# Nanobody design against the exodeoxyribonuclease 7 small subunit

The target is the bacterial exodeoxyribonuclease 7 small subunit.

Target sequence: MPAKKLTFEKAVSRLEEIAEKLESGELPLEESLKIFKEGIELSRWCSQVLNQTESDIKKLVKLEGKKFKLEALDLEAEDEA

Starting nanobody (both chains numbered sequentially): QVQLVESGGGLVQAGGSLRLSCAVSGRTISVFAAGWFRQAPGKEREFVATIGWISGATLYADSVKGRFTISRDTAKNMVFLQMNSLKIEDTALYYCAVDVNFFGPFGTKESSYQYWGQGTQVTVSS

The two are predicted to dock like this:
């Protein structure tokens, strides 16, 4: 069964649509509350995705730092070997 | 007062599939998100998947991405976990949980969920 996978771009686009609909004031109260709740869910989903991306970037930067430190150490050892 | 009852667990061969169900009942307050967690023997309970109740937005643990699919039926107050390409390491007690905190984080941590089921056992054999 194909799953509809939400992307960050699609979530932001939906958030913009929700904001426009709420700003227009044209929706009945119950429908407005429903899309407001949807907006909160999507906003927090986006935040979780960004937090995971930040964590992944920090891991990558840390690994590159270790790689650079190891390369510098190798150069020092070679100088006097 | 919210009650969660999991079902659908059992014994399945590696590479097989299983579908878990969770019925949410009682005096249901507004559910914000629903999730699945699992606990293997001797290990801490770990996050598997979560779904936003209205939006349908999902997050998965890296270990299950592409193999597991979480879904829900808001009309029937049901949560499902379709588990495909099962591995021996998927053997665990699987818990359904719901988050009712409207302004809480969209959580992958146990602390984000206030109501828990009793769990259903999934055993994957080779």

All structures and binding outcomes here are computed, and none has been checked by experiment.

## The CDR loops and the target helix

What do F32I in CDR1 and F102P in CDR3 do to the starting nanobody?

Result: Predicted binding is essentially unchanged, so the start remains the incumbent. Each change removes an aromatic ring, but neither design docks reliably enough to assign contacts.

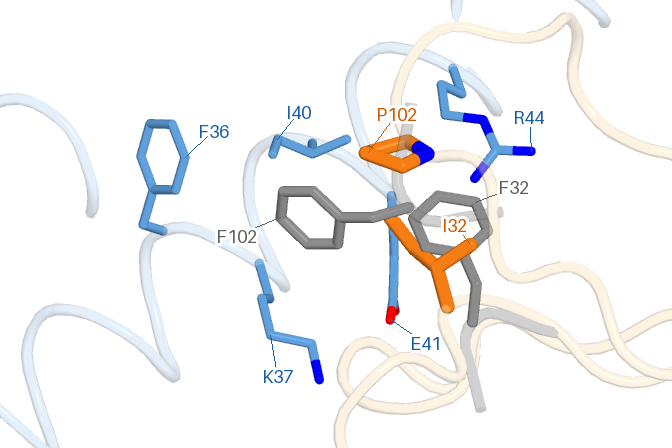
F32I and F102P near target Lys37, Ile40 and Arg44, with old side chains gray, new ones orange and target residues blue. In every panel, a dashed line is a polar contact in that particular model; the discussion ignores those that don't recur across predictions.

What about I54G in CDR2 with F103D in CDR3?

Result: Predicted affinity falls. Both changes remove hydrophobic bulk, but with the placement still uncertain, contacts cannot explain the loss.

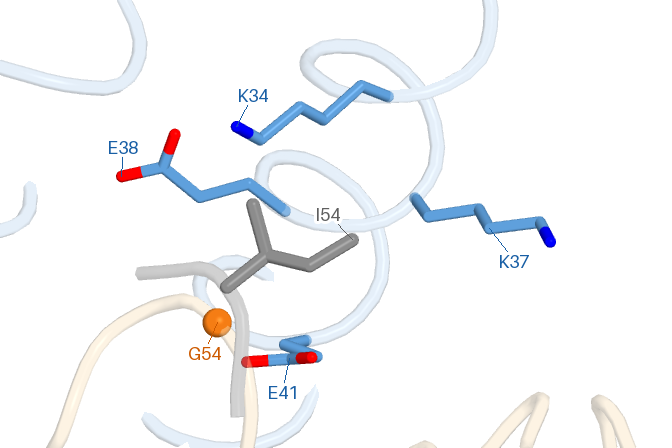
I54G with target Lys37, Glu38 and Glu41.

How does I54H fare alongside F102P?

Result: The mutant comes out ahead in the prediction and becomes the incumbent. A definite binding mode emerges: His54 lies against target Lys37, Glu38 and Glu41, with a backbone hydrogen bond to Glu41, while Pro102 meets target Ile40. A polar ring plausibly suits this charged patch better than isoleucine, though the proline may contribute too.

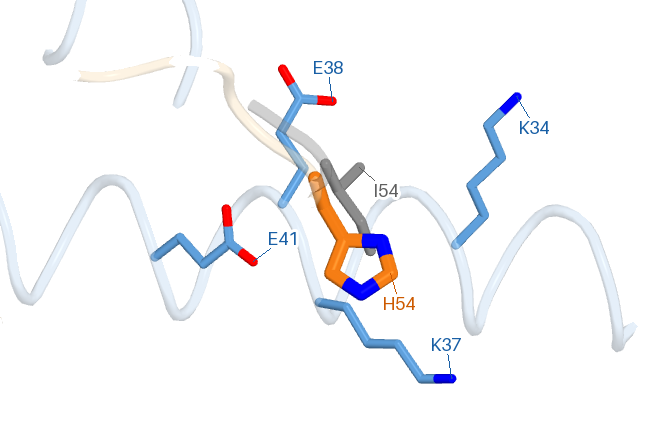
I54H with target Lys37, Glu38 and Glu41.

What follows from F32Y in CDR1 and T58A in CDR2?

Result: Predicted binding is improved, and both changes carry forward. Tyr32 covers target Lys37, Ile40 and Glu41 as phenylalanine did, and Ala58 keeps threonine's backbone hydrogen bond to target Trp45. These unchanged contacts leave the gain unexplained.

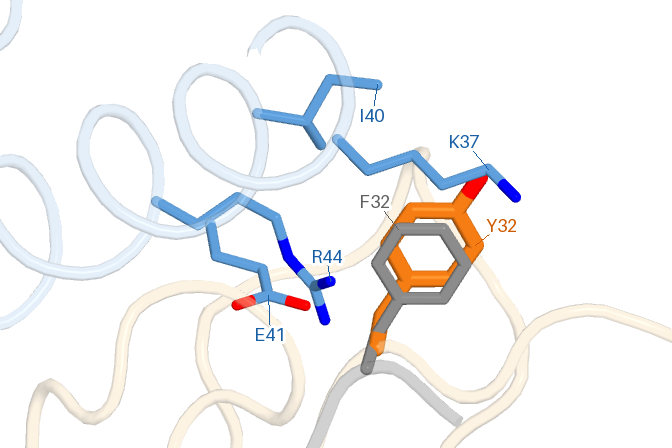
F32Y with target Lys37, Ile40 and Glu41.

## CDR3 and target Arg44

What happens when F103G and P105G put glycines into CDR3?

Result: Predicted affinity falls sharply. Phe103 had no stable contact, but Pro105 made a backbone hydrogen bond to target Arg44, which the glycines merely graze. Binder Phe106 gains target Glu41, yet Asp99 loses its salt bridge to Arg44 and Tyr32 leaves target Ile40 and Glu41. The looser loop may shift in this setting.

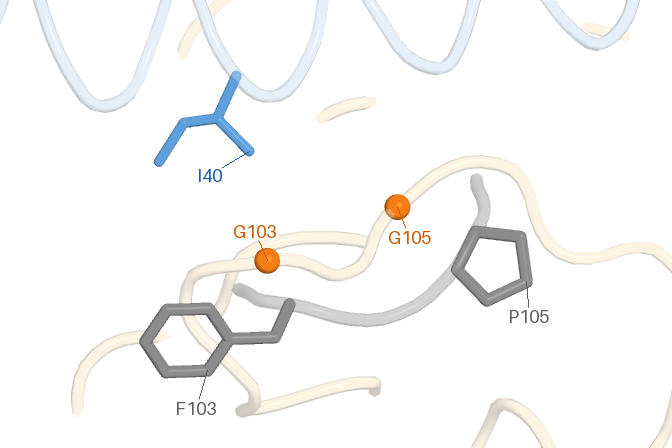
F103G and P105G near target Ile40, with the earlier binder overlaid on the new pose.

And if P105G is paired with D99E, also in CDR3?

Result: This mutant comes out behind in the prediction. Glu99 preserves the salt bridge to target Arg44, and Gly105 the backbone bond. Elsewhere, Phe106 reaches target Gln48, but Asn101 loses its backbone bond to Arg44, Pro102 leaves target Ile40 and Tyr32 leaves target Glu41. The cost may lie in these neighbouring contacts.

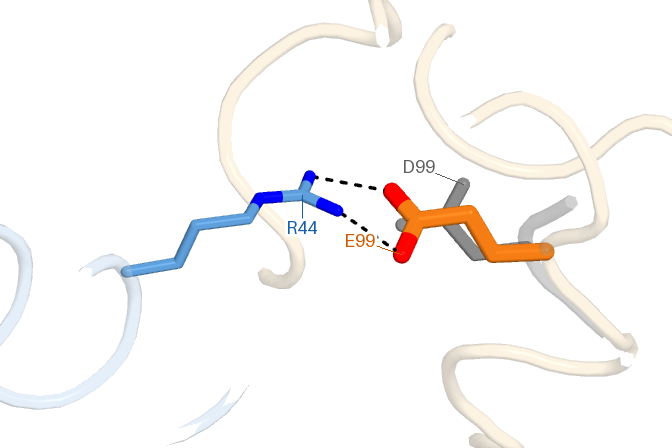
D99E with target Arg44.

## CDR2, CDR3 and the surface from Glu41 to Gln48

What is the effect of S55T in CDR2 with T108G in CDR3?

Result: The pair is predicted to diminish binding greatly, and the docking becomes uncertain. Ser55 hydrogen-bonded to target Glu41 through backbone and side chain and touched target Leu42, while Thr108 rested on target Gln48. Threonine's extra methyl may crowd position 55, or the lost Thr108 side chain may matter.

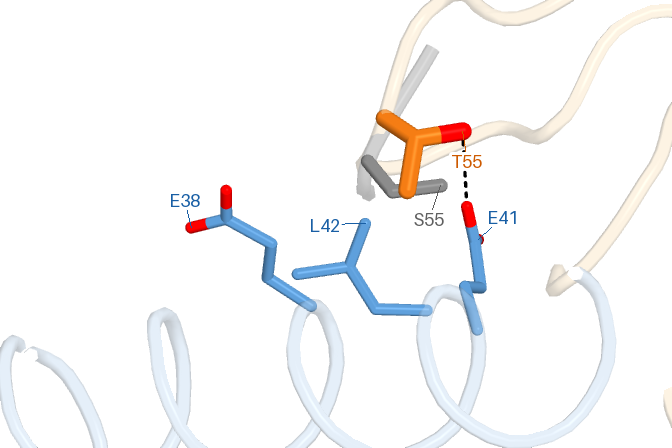
S55T with target Glu38, Glu41 and Leu42.

How do Y32A in CDR1 and G52R in CDR2 compare with the incumbent?

Result: Predicted binding is severely reduced, with no dependable placement. Alanine removes the ring covering target Lys37, Ile40 and Glu41. Gly52 only brushed Glu41, and arginine may be too large there despite its complementary charge.

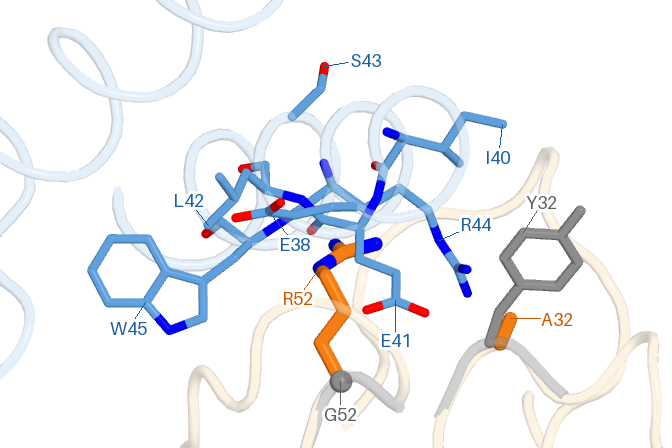
Y32A and G52R overlaid on the earlier pose, near target Ile40, Glu41 and Arg44.

What do A57V in CDR2 and G104S in CDR3 bring?

Result: Predicted affinity falls. Ala57 touched target Trp45, and valine adds target Glu41 and Leu42. Ser104, however, trades glycine's backbone bond to target Arg44 for hydrogen bonds to target Lys37, and Pro105 also releases Arg44. The new contacts apparently do not compensate.

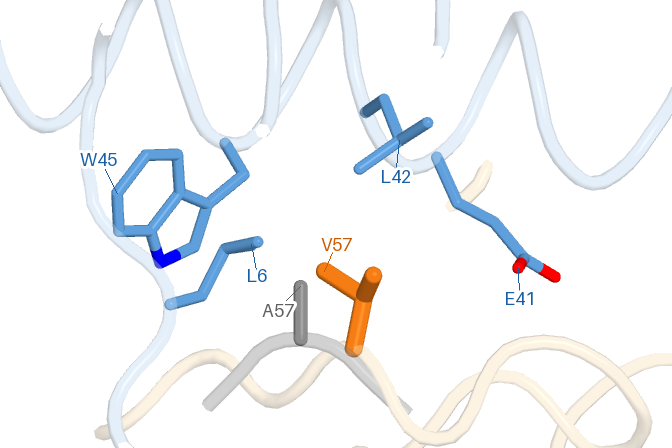
A57V with target Glu41, Leu42 and Trp45.

What if G52R accompanies F106S in CDR3?

Result: The mutant comes out far behind in the prediction and lacks a settled orientation. Phe106 lay against target Arg44 and Trp45, good partners for an aromatic ring, and serine cannot fill that space. Arg52 may also crowd target Glu41.

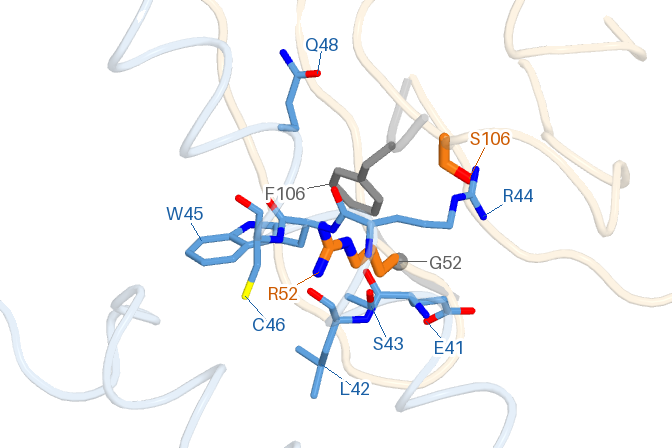
G52R and F106S overlaid on the earlier pose, near target Glu41, Arg44 and Trp45.

How does CDR3 respond to P102E and F106I?

Result: Predicted affinity drops steeply, and the model cannot place the binder reliably. Glutamate puts a charge where proline met hydrophobic target Ile40. Isoleucine stays nonpolar but lacks the flat face that Phe106 offered target Arg44 and Trp45. Either could be responsible.

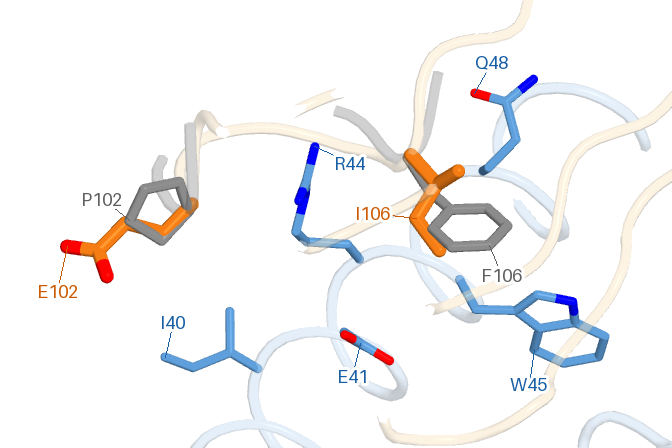
P102E and F106I with target Ile40, Arg44 and Trp45.

What comes of S55V with F106G?

Result: Predicted binding is greatly reduced, and the arrangement is left in doubt. Valine lacks the hydroxyl that Ser55 offered target Glu41, while glycine removes the entire side chain facing target Arg44 and Trp45.

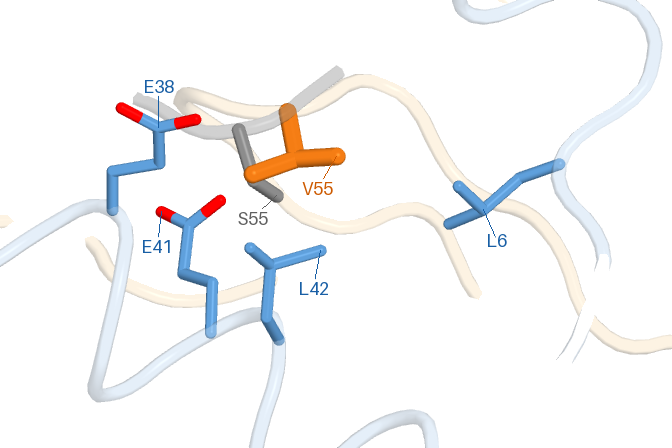
S55V with target Glu38, Glu41 and Leu42.

## The loops around Glu41 and Arg44

What does A33L in CDR1 do together with D99E?

Result: The pair is predicted to boost binding, making this mutant the incumbent. Ala33 had no lasting contact, whereas leucine just reaches target Arg44, and Glu99 keeps the salt bridge. Pro102 replaces Asn101 as a backbone partner of Arg44, and Phe106 extends to target Gln48, although His54 loses a side-chain hydrogen bond to target Glu41. D99E lost when paired with P105G, so its value may depend on its neighbours.

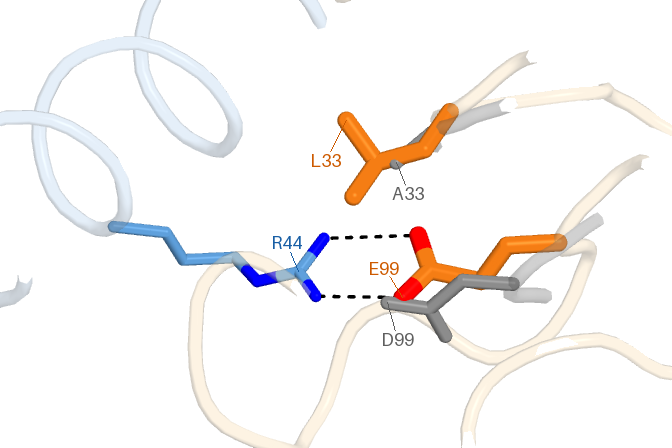
A33L and D99E with target Arg44.

How do G52R and F106I fare on this background?

Result: Predicted affinity falls a long way, and no trustworthy docking remains. The changes put bulk beside target Glu41 and remove the ring spanning target Arg44, Trp45 and Gln48. Their separate costs are unknown.

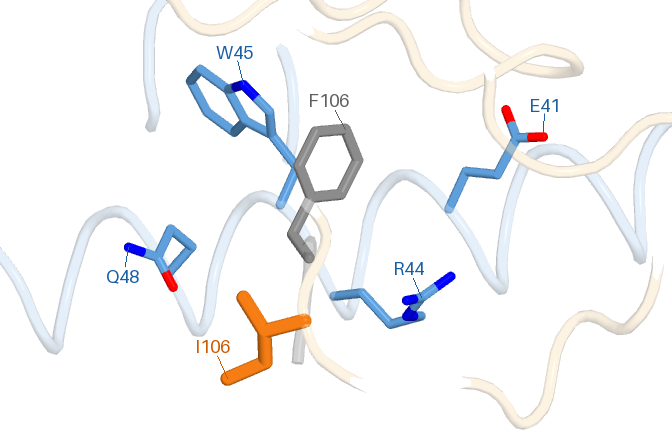
F106I overlaid on the earlier pose, with target Arg44, Trp45 and Gln48.

What happens with H54E and S55E in CDR2?

Result: These changes are predicted to diminish binding severely, leaving the placement unresolved. His54 lay against target Lys37, Glu38 and Glu41, and Ser55 hydrogen-bonded to Glu41. The new carboxylates probably repel the target's glutamates.

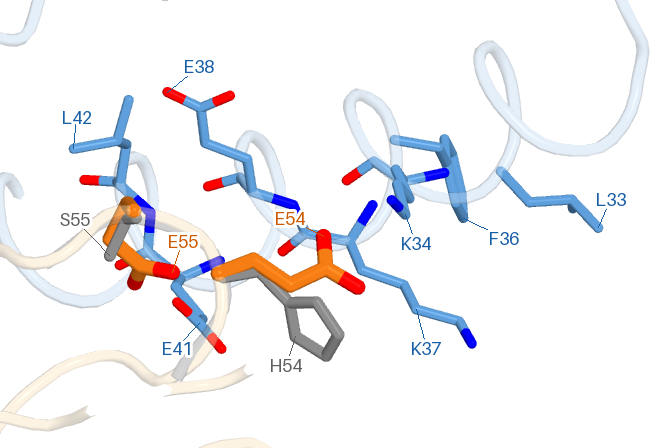
H54E and S55E overlaid on the earlier pose, near target Lys37, Glu38 and Glu41.

What about restoring the original isoleucine with H54I, alongside F106I?

Result: The mutant finishes far behind in the prediction, though it still docks. Ile54 keeps the backbone bond to target Glu41 and the contacts with target Lys37 and Glu38, but its side chain exchanges Glu41 for target Lys34. Ile106 retains phenylalanine's partners, while Val31 gains a backbone bond to Lys37 and Pro102 settles against target Arg44. The contacts alone do not explain so large a loss, which may reflect a poorer fit without the rings.

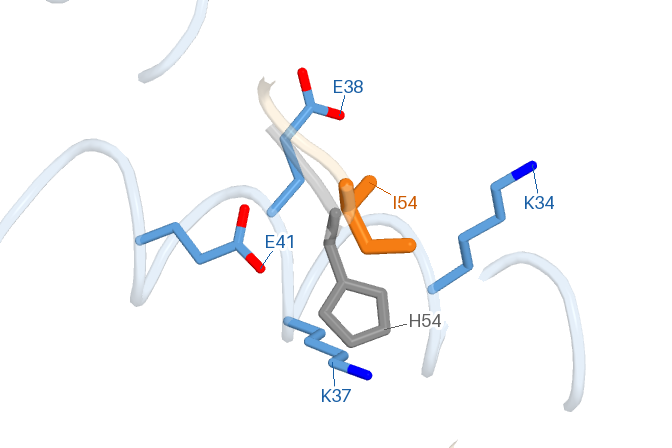
H54I with target Lys34, Lys37, Glu38 and Glu41.

What do F103G and P105G do with binder Leu33 and Glu99 present?

Result: Predicted affinity rises, and both changes are kept. Gly103 makes a backbone hydrogen bond to target Arg44 that phenylalanine lacked, and Gly105 retains proline's, while Pro102 and Gly104 give up theirs. Leu33 now presses against Arg44, and Phe106 adds target Glu41. This same pair lost heavily before A33L and D99E, which may let the flexible loop close around the arginine without breaking the salt bridge.

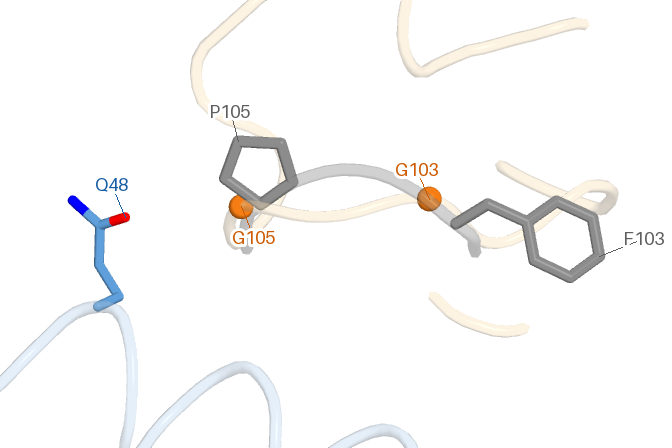
F103G and P105G with target Gln48.

What is the effect of G52R and W53R in CDR2?

Result: Predicted binding is reduced drastically, and the binder has no well-defined position. Gly52 skimmed target Glu41, and Trp53 made a backbone bond to it. Every mutant carrying Arg52 loses its docking, which suggests crowding, though that change is never tested alone.

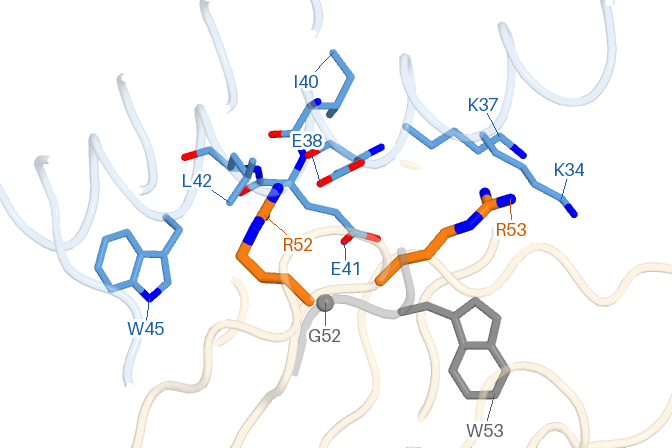
G52R and W53R overlaid on the earlier pose, near target Lys37, Glu41 and Trp45.

## What this target wants

The best design carries F32Y, A33L, I54H, T58A, D99E, F102P, F103G and P105G. It comes out far ahead of the start in the prediction, with a confidently modelled interface.

Final nanobody: QVQLVESGGGLVQAGGSLRLSCAVSGRTISVYLAGWFRQAPGKEREFVATIGWHSGAALYADSVKGRFTISRDTAKNMVFLQMNSLKIEDTALYYCAVEVNPGGGFGTKESSYQYWGQGTQVTVSS

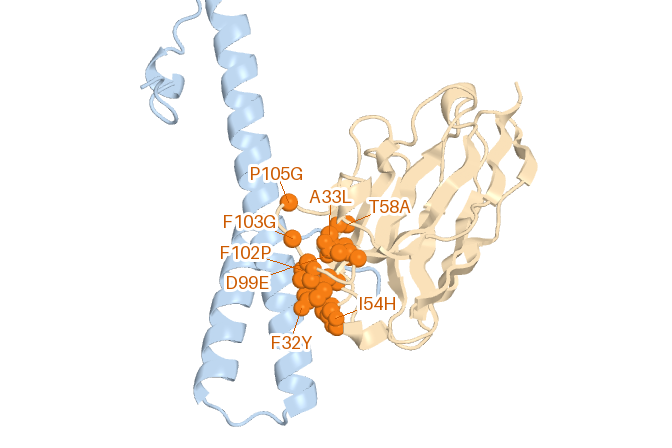
The final complex, with the target pale blue, the binder pale orange and side chains that differ from the start as orange spheres.

The predictions favor an interface centred on target Glu41 and Arg44. At Glu41, they favor backbone hydrogen bonds from binder positions 53 to 55, with histidine at 54, a small hydroxyl-bearing serine at 55 and glycine at 52. At Arg44, they favor an acidic side chain at binder position 99 and leucine at 33, and in that setting glycines at 103 and 105 supplying backbone bonds.

Aromatic rings complete the preferred surface: binder Tyr32 against target Lys37 and Ile40, and binder Phe106 across target Glu41, Arg44, Trp45 and Gln48. Binder Ala57 and the Ala58 backbone also engage Trp45.

The predictions argue against arginine at binder position 52, acids at 54 and 55, branched side chains at 55, losing the ring at 32 or 106, and drawing CDR3 away from target Arg44. Because every mutant pairs its changes, these single-position preferences remain inferences.